The target is a PH domain-containing protein from Neognathae: MEKKTILEELLLKKSQQKKKISPINYKKRLFVLTKANLSYYEYDKGKKGSKRGSIEIEKIRCVETVNLEESTPPARQYPFQIVYKGGLLYVYATSEESRERWLAALHKGNTIPLCTKIFK

The starting binder is a nanobody, numbered sequentially along its chain: DVQLVESGGGLVQPGGSLRLSCAASGFTFSEYNMGWFRQAPGKEREFIGAIGGKIVVKFYAVSEWGRFTISRDNSKNTLYLQMNSLRPEDTAVYYCAATLSPRFNRPGAYDYWGQGTLVTVSS

Here is the predicted structure of the unmutated complex.
């Protein structure tokens, strides 16, 4: 049960900027959620590739939607972020329904709090 | 004409496995989100899981985490449900369904339905 997929989806992930002059990169990743981990993989031509990262659910502090700026292009209209010890994942869902699905799976399915409730 | 035809149902012993198929025709299969549902006698139709068409997504009802696997083969216009560790409670008519709606975890969002295939899990 803990290792079985709850939700997997190809999403857009904001890459870490290594130098101040480097452009911000956005990468498609197959995100796979289980009871124990949130992992993301390279995805090429319909196949899951190499694992690019994994975060234990226990180390996730909170999850939240992120507000858009008016000039945001269509491919990045549904952001949410996952805050964990040592960093965050900034992720773009494919639709509002997709974003709701991920927040519900993380919050209700894995008992991760919403960030707004932590800071009240 | 749109058709969805389920197959692979039958009688199976508890603990056994079955693989259901849903052959699709009459629409562009690769574009449609596909879902599996089931209905036991005297109960409401229950969502099992779904797999996206254009969107790369797969998810399951919480009650089915760990036992069932959804897949599709767009070259054969066929949706699959692999069911393992079957229990008498899994006895039901199983339906496949198709939609373009992003709300494909809801039976009301589905435009096309198969007629169902019966799965009986009994000693």
């Amino acid at each position: 049960m803990e290792k079985k997929t709850i939700l997997e989806e190809l999403l857009l992930k904001k890459s870490q900027q290594k130098k101040k002059i480097s452009p911000i990169n956005y990468k498609k990743r197959l995100f796979v959620l289980t009871k124990a981990n949130l992992s993301y993989y390279e995805y090429d031509k319909g196949k899951k590739g190499s694992k690019r990262g994994s975060i234990e659910i226990e180390k996730i502090r909170c999850v939240e939607t992120v507000n858009l700026e008016e000039s945001t292009p269509p491919a990045r209209q549904y952001p949410f972020q996952i805050v964990y010890k040592g960093g965050l994942l900034y992720v773009y869902a494919t639709s509002e329904e997709s974003r709701e699905r991920w927040l519900a799976a993380l919050h209700k399915g894995n008992t991760i709090p919403l960030c707004t409730k932590i800071f009240k | 004409d749109v058709q969805l035809v389920e197959s692979g149902g039958g009688l199976v012993q508890p603990g056994g496995s079955l693989r259901l198929s849903c052959a699709a025709s009459g629409f562009t299969f690769s574009e449609y989100n596909m879902g599996w549902f089931r209905q036991a006698p005297g109960k409401e139709r229950e969502f099992i899981g779904a797999i996206g068409g254009k969107i790369v997504v797969k998810f399951y009802a919480v009650s089915e985490w760990g036992r069932f696997t959804i897949s599709r083969d767009n070259s054969k216009n066929t949706l699959y449900l692999q069911m393992n560790s079957l229990r008498p409670e899994d006895t039901a008519v199983y339906y496949c369904a198709a939609t373009l709606s992003p709300r494909f975890n809801r039976p009301g969002a589905y435009d096309y339905w198969g007629q169902g295939t019966l799965v009986t899990v009994s000693s």

All structures and outcomes here are computed predictions rather than measurements, and real binding may differ.

## Variant 1

The swaps are V56L and F59G in CDR2, with P102G and F104M in CDR3. V56 shares a backbone hydrogen bond with target L10 and rests against target L10 and Y43. F59 lies on target L7 and R101, P102 meets target E97, and F104 grazes target R101.

The variant is predicted to bind far worse than the starting sequence and has no reliable pose. Removing the F59 ring and adding flexible glycines could both cost contact, but the effects cannot be separated.

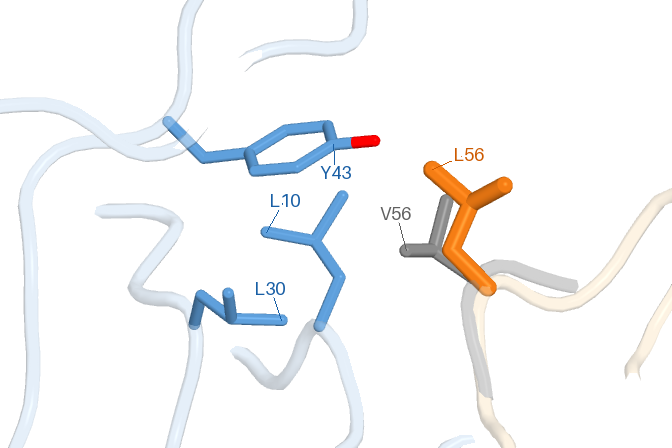
V56L is overlaid on the parent's pose, with the old side chain gray, the new one orange and target L10, L30 and Y43 blue. Dashes in these pictures mark polar contacts in a single prediction; a bond that most other predictions lack is treated as absent in the text.

## Variant 2

This variant combines I55E, K58R, L100T and N105R. I55 brushes target E9 and T94, while K58 lies against target E8, their backbones hydrogen-bonded. Binder L100 and N105 make no consistent contact.

Predicted binding is far worse, with no dependable placement on the target. A glutamate near target E9 might be repelled, though any of the swaps could contribute.

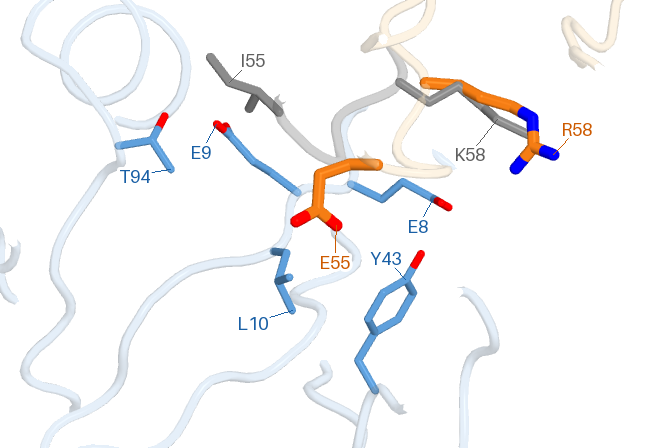
K58R and I55E are overlaid on the parent's pose beside target E8, E9, L10, Y43 and T94.

## Variant 3

The single swap N105L replaces a CDR3 asparagine that has no stable contact with the target.

This variant is predicted to bind better and becomes the parent sequence. L105 settles against target R101, probably because leucine suits the nonpolar stretch of the arginine side chain. Elsewhere, binder Y60 gains contact with target T5, while binder F59 loses its packing against target R101.

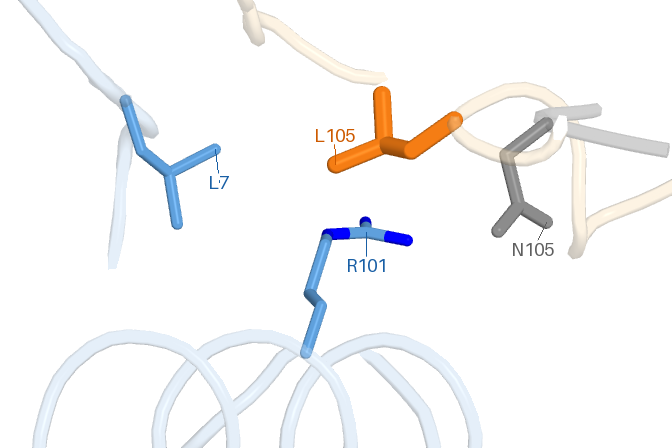
N105L is shown with target L7 and R101.

## Variant 4

K58R comes with P102I, R103N and L105Q. In the parent, K58 pairs with the backbone of target E8, and P102 touches target E97. R103 forms salt bridges with target E97 and E100, and L105 leans on target R101.

Together the swaps are predicted to bind far worse, and no clear pose emerges. Losing the positive charge facing two target glutamates may matter, as may losing the leucine or reshaping CDR3.

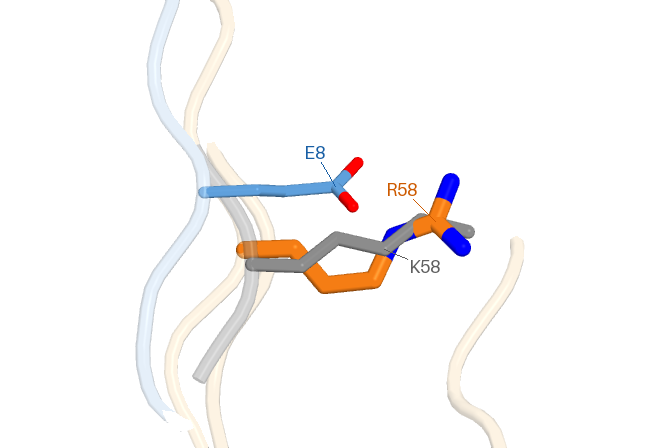
K58R is shown next to target E8.

## Variant 5

I55P is paired with L105N. I55 only skims target E9, T94 and R101, whereas L105 sits against target R101.

The pair is predicted to bind far worse, with no trustworthy pose. Because L105N restores the original residue, only the proline separates this variant from the starting sequence, which does have a defined interface. Proline restricts the backbone and may distort CDR2 just before the stretch that pairs with the target.

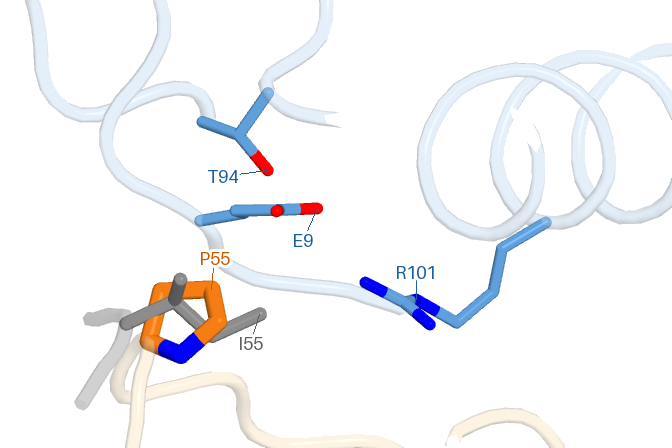
I55P appears with target E9, T94 and R101.

## Variant 6

Here the swaps are K58R and F104M. K58 contacts target E8 through packing and a backbone hydrogen bond, and F104 lightly touches target R101.

Binding is predicted to be better, and both swaps join N105L in the parent sequence. R58 keeps the lysine's contacts and adds a salt bridge to target E8, while M104 remains marginal. Binder F59 regains target R101, as binder L105 loses it and binder Y60 loses target T5. Arginine's longer reach toward the glutamate is a plausible cause, although F104M may share the credit.

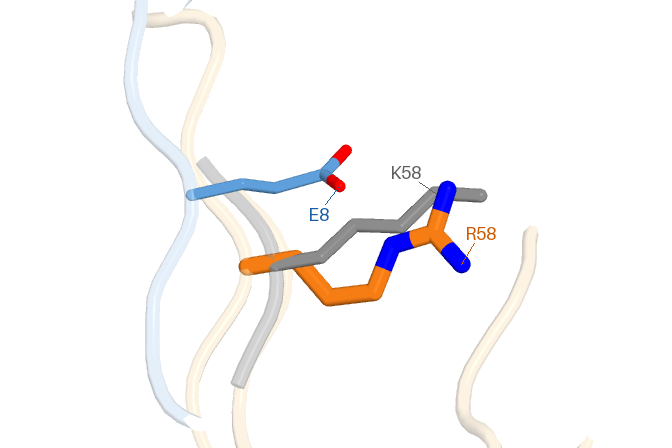
K58R is drawn with target E8.

## Variant 7

V57I and P102E are made together. V57 rests on target E9, and P102 now makes only glancing contact with target S95, E97 and R101.

The result is predicted to bind far worse. I57 reaches target L7 and R101 as well as E9, and E102 hydrogen-bonds to target S95 and lies against target E97. Binder R103, however, stops packing on that glutamate. The larger isoleucine may crowd the paired backbones, or the long glutamate may displace its CDR3 neighbour.

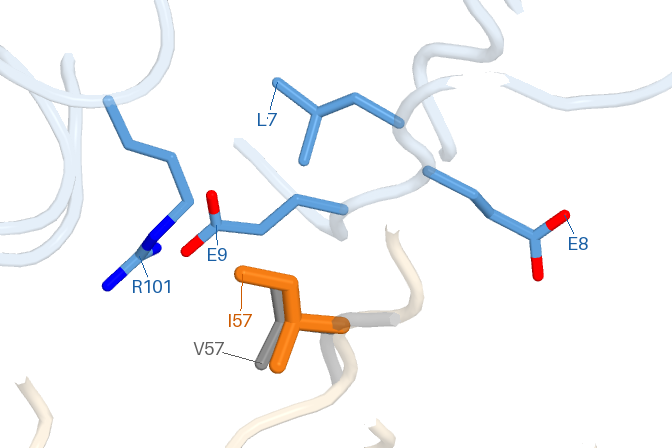
V57I is shown among target L7, E8, E9 and R101.

## Variant 8

This variant carries F59E and R103K. F59 covers target L7 and R101, and R103 both packs against target E97 and forms a salt bridge with it.

It is predicted to bind worse than the parent sequence. E59 touches the same residues as the ring did, and K103 stays against target E97 without the salt bridge. Glutamate is probably a poorer partner for target L7, but the lost bridge could also count.

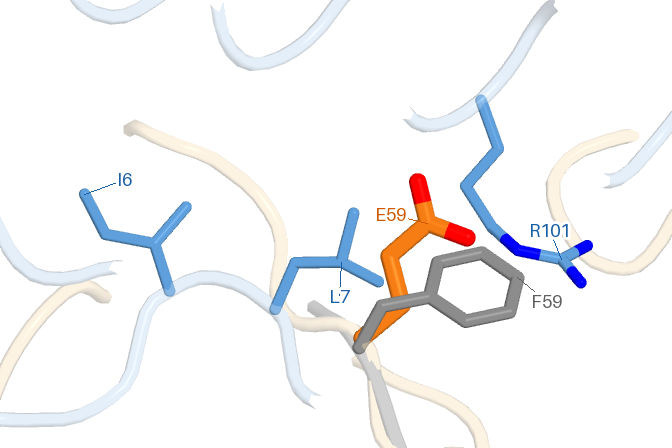
F59E appears beside target I6, L7 and R101.

## Variant 9

V56H alone changes the valine that lies against target L10 and Y43 and bonds to the backbone of target L10.

With histidine here, the nanobody is predicted to bind far worse. H56 retains those contacts and adds a hydrogen bond to target Y43, so the contacts do not explain the drop. This largely nonpolar patch may prefer a small, β-branched side chain to a polar ring.

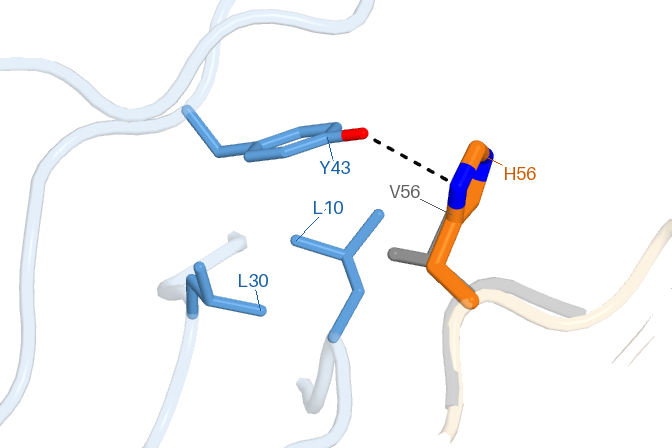
V56H is drawn with target L10, L30 and Y43.

## Variant 10

R58Y and F59Y put tyrosines at adjacent CDR2 positions. R58 holds target E8 by a backbone hydrogen bond, packing and a salt bridge, while F59 sits on target L7 and R101.

Far worse binding is predicted, and the pose is uncertain. Tyrosine cannot replace the charge of R58, though the added hydroxyl at binder position 59 may also be costly.

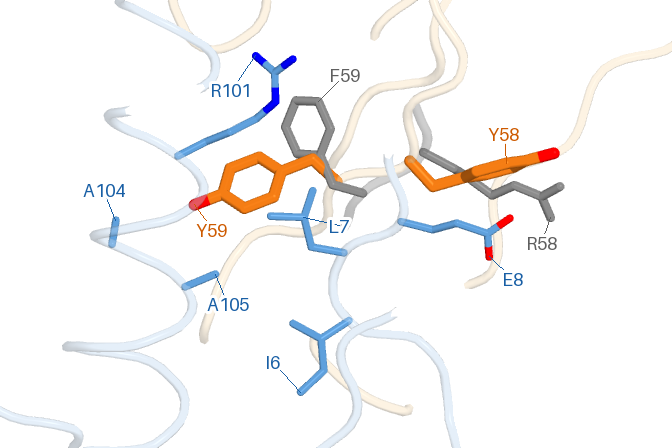
R58Y and F59Y are shown with target I6, L7, E8, R101, A104 and A105.

## Variant 11

The swaps are I55Y, V57I, R58G and P102N. V57 contacts target E9, and R58 bridges to target E8. I55 grazes target E9 and T94, as P102 does target S95, E97 and R101.

This combination is predicted to bind far worse and finds no convincing pose. Glycine removes the salt bridge and may loosen the CDR2 backbone, but no single swap can be blamed.

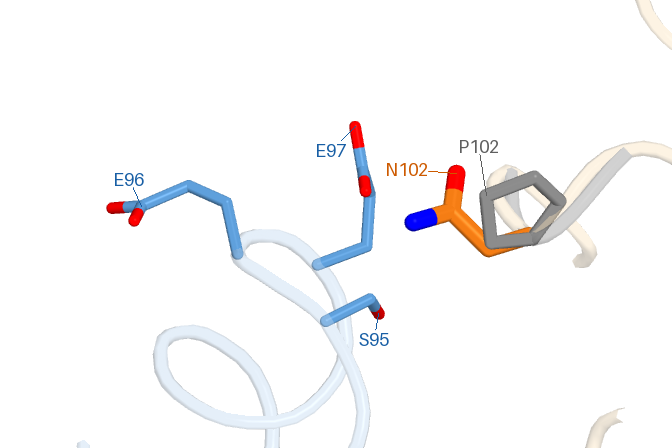
P102N is overlaid on the parent's pose near target S95, E96 and E97.

## Variant 12

V57Y accompanies M104Y. V57 lies against target E9, and M104 scarcely reaches target R101.

The two tyrosines give a variant predicted to bind far worse, without a reliable placement. A bulky ring may not fit at binder position 57, between two residues bonded to the target's backbone, although M104Y is not ruled out.

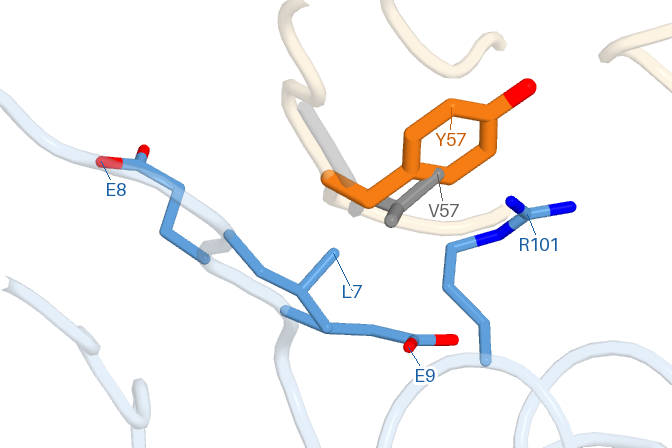
V57Y appears with target L7, E8, E9 and R101.

## Variant 13

F59Y is now made alone, adding a hydroxyl to the ring that rests on target L7 and R101.

The variant is predicted to bind far worse. Y59 keeps both partners, so the contacts offer no explanation. One possibility is that the site has little room at the tip of the ring.

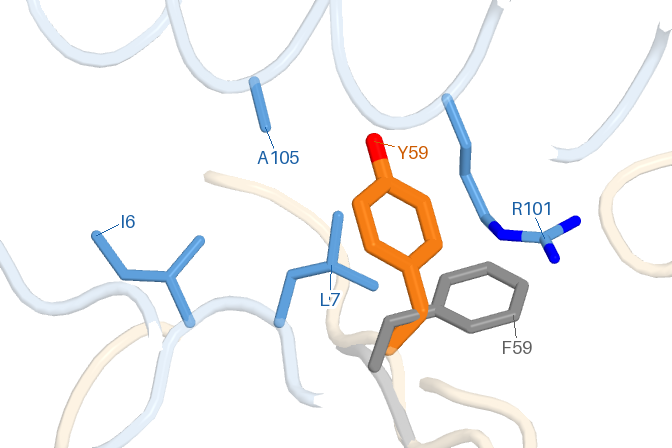
F59Y is shown beside target I6, L7, R101 and A105.

## Variant 14

I55T is combined with P102D, R103K and L105N. I55 brushes target E9 and T94, and P102 skims target S95, E97 and R101. R103 has a salt bridge to target E97, while L105 has no lasting contact in this parent.

The set is predicted to bind better and is carried into the parent sequence. D102 hydrogen-bonds to target S95 and lies against target E97, despite their like charges. K103 touches target E97 without a salt bridge, N105 just reaches it, and T55 makes no regular contact. The new hydrogen bond may outweigh the less favorable charges, but no swap is isolated.

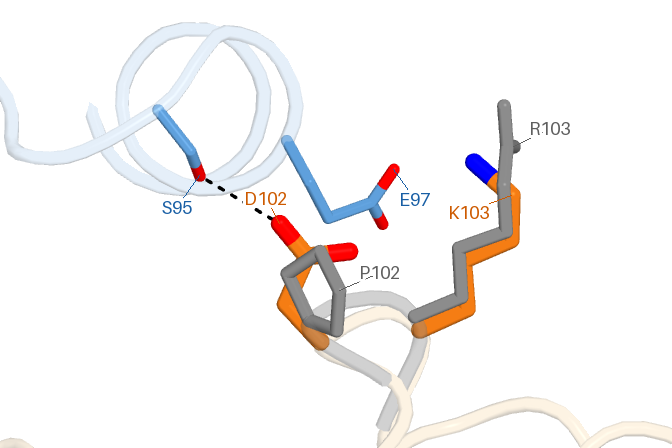
P102D and R103K are drawn with target S95 and E97.

## Variant 15

V57N puts a polar amide in place of the valine lying on target E9.

Predicted binding is far worse than for the parent sequence. N57 still meets target E9 and even hydrogen-bonds to it, so lost contact is not the explanation. Valine favors an extended backbone more than asparagine does, which may help CDR2 pair with the target strand.

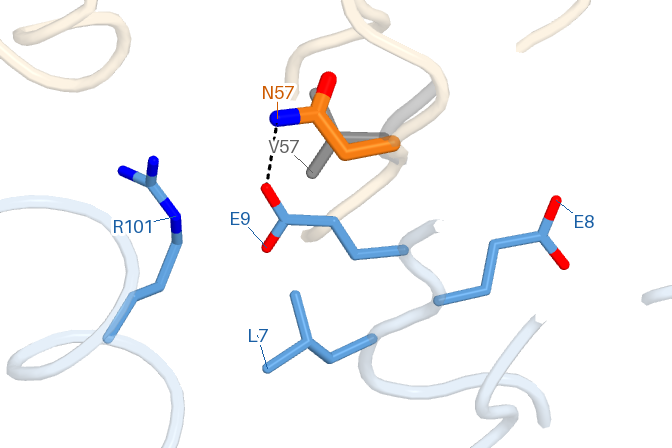
V57N is shown among target L7, E8, E9 and R101.

## Variant 16

This variant has R58G, F59I, D102Y and N105Y. R58 bridges to target E8, F59 covers target L7 and R101, D102 bonds to target S95, and both D102 and N105 border target E97.

It is predicted to bind far worse, with no credible pose. The likely cause is the combined loss of a salt bridge, the F59 ring and the aspartate's hydrogen bond, perhaps with crowding in CDR3.

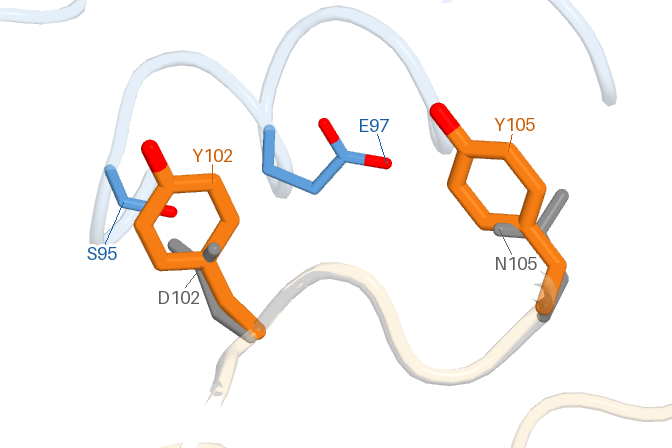
D102Y and N105Y are overlaid on the parent's pose beside target S95 and E97.

## The resulting design

The best design overall is variant 14: DVQLVESGGGLVQPGGSLRLSCAASGFTFSEYNMGWFRQAPGKEREFIGAIGGKTVVRFYAVSEWGRFTISRDNSKNTLYLQMNSLRPEDTAVYYCAATLSDKMNRPGAYDYWGQGTLVTVSS

It carries I55T, K58R, P102D, R103K and F104M, with position 105 back to asparagine, and is predicted to bind far better than the starting sequence.

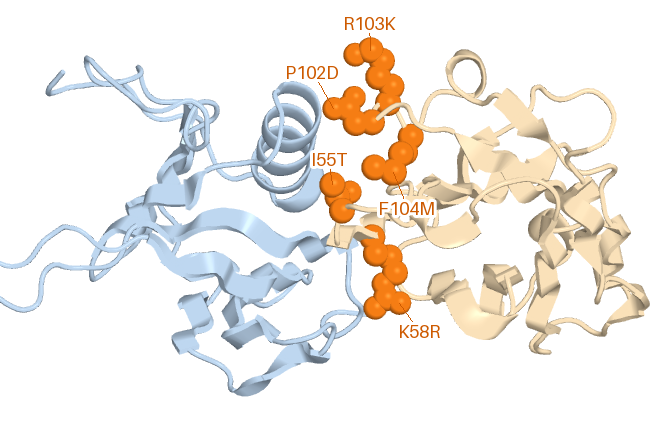
The whole complex shows the target in pale blue and the binder in pale orange, with side chains that differ from the start as orange spheres.

## What the target wants

In the confidently modelled final complex, binder V56, R58 and Y60 form backbone hydrogen bonds with L10, E8 and I6 of a target strand. In the framework, W65 rests on target I6, K35 and G109, and T69 hydrogen-bonds to target K4. Binder R106 forms a salt bridge with target E97. Binder Y60, W65, T69 and R106 are never swapped, so their preferences are untested.

Along CDR2, the predictions favor compact valines at 56 and 57, arginine at 58 facing target E8, and phenylalanine at 59 against target L7 and R101. In CDR3 they favor a short hydrogen-bond acceptor at 102 for target S95 and a positive side chain at 103 near target E97. The support for binder positions 58, 102 and 103 comes only from combined swaps.

The predictions argue against proline at binder position 55, and against glycines or larger or more polar replacements for the valines and phenylalanine in the 56–59 stretch. An extra hydrogen bond there, as with V56H and V57N, can still come with far worse predicted binding.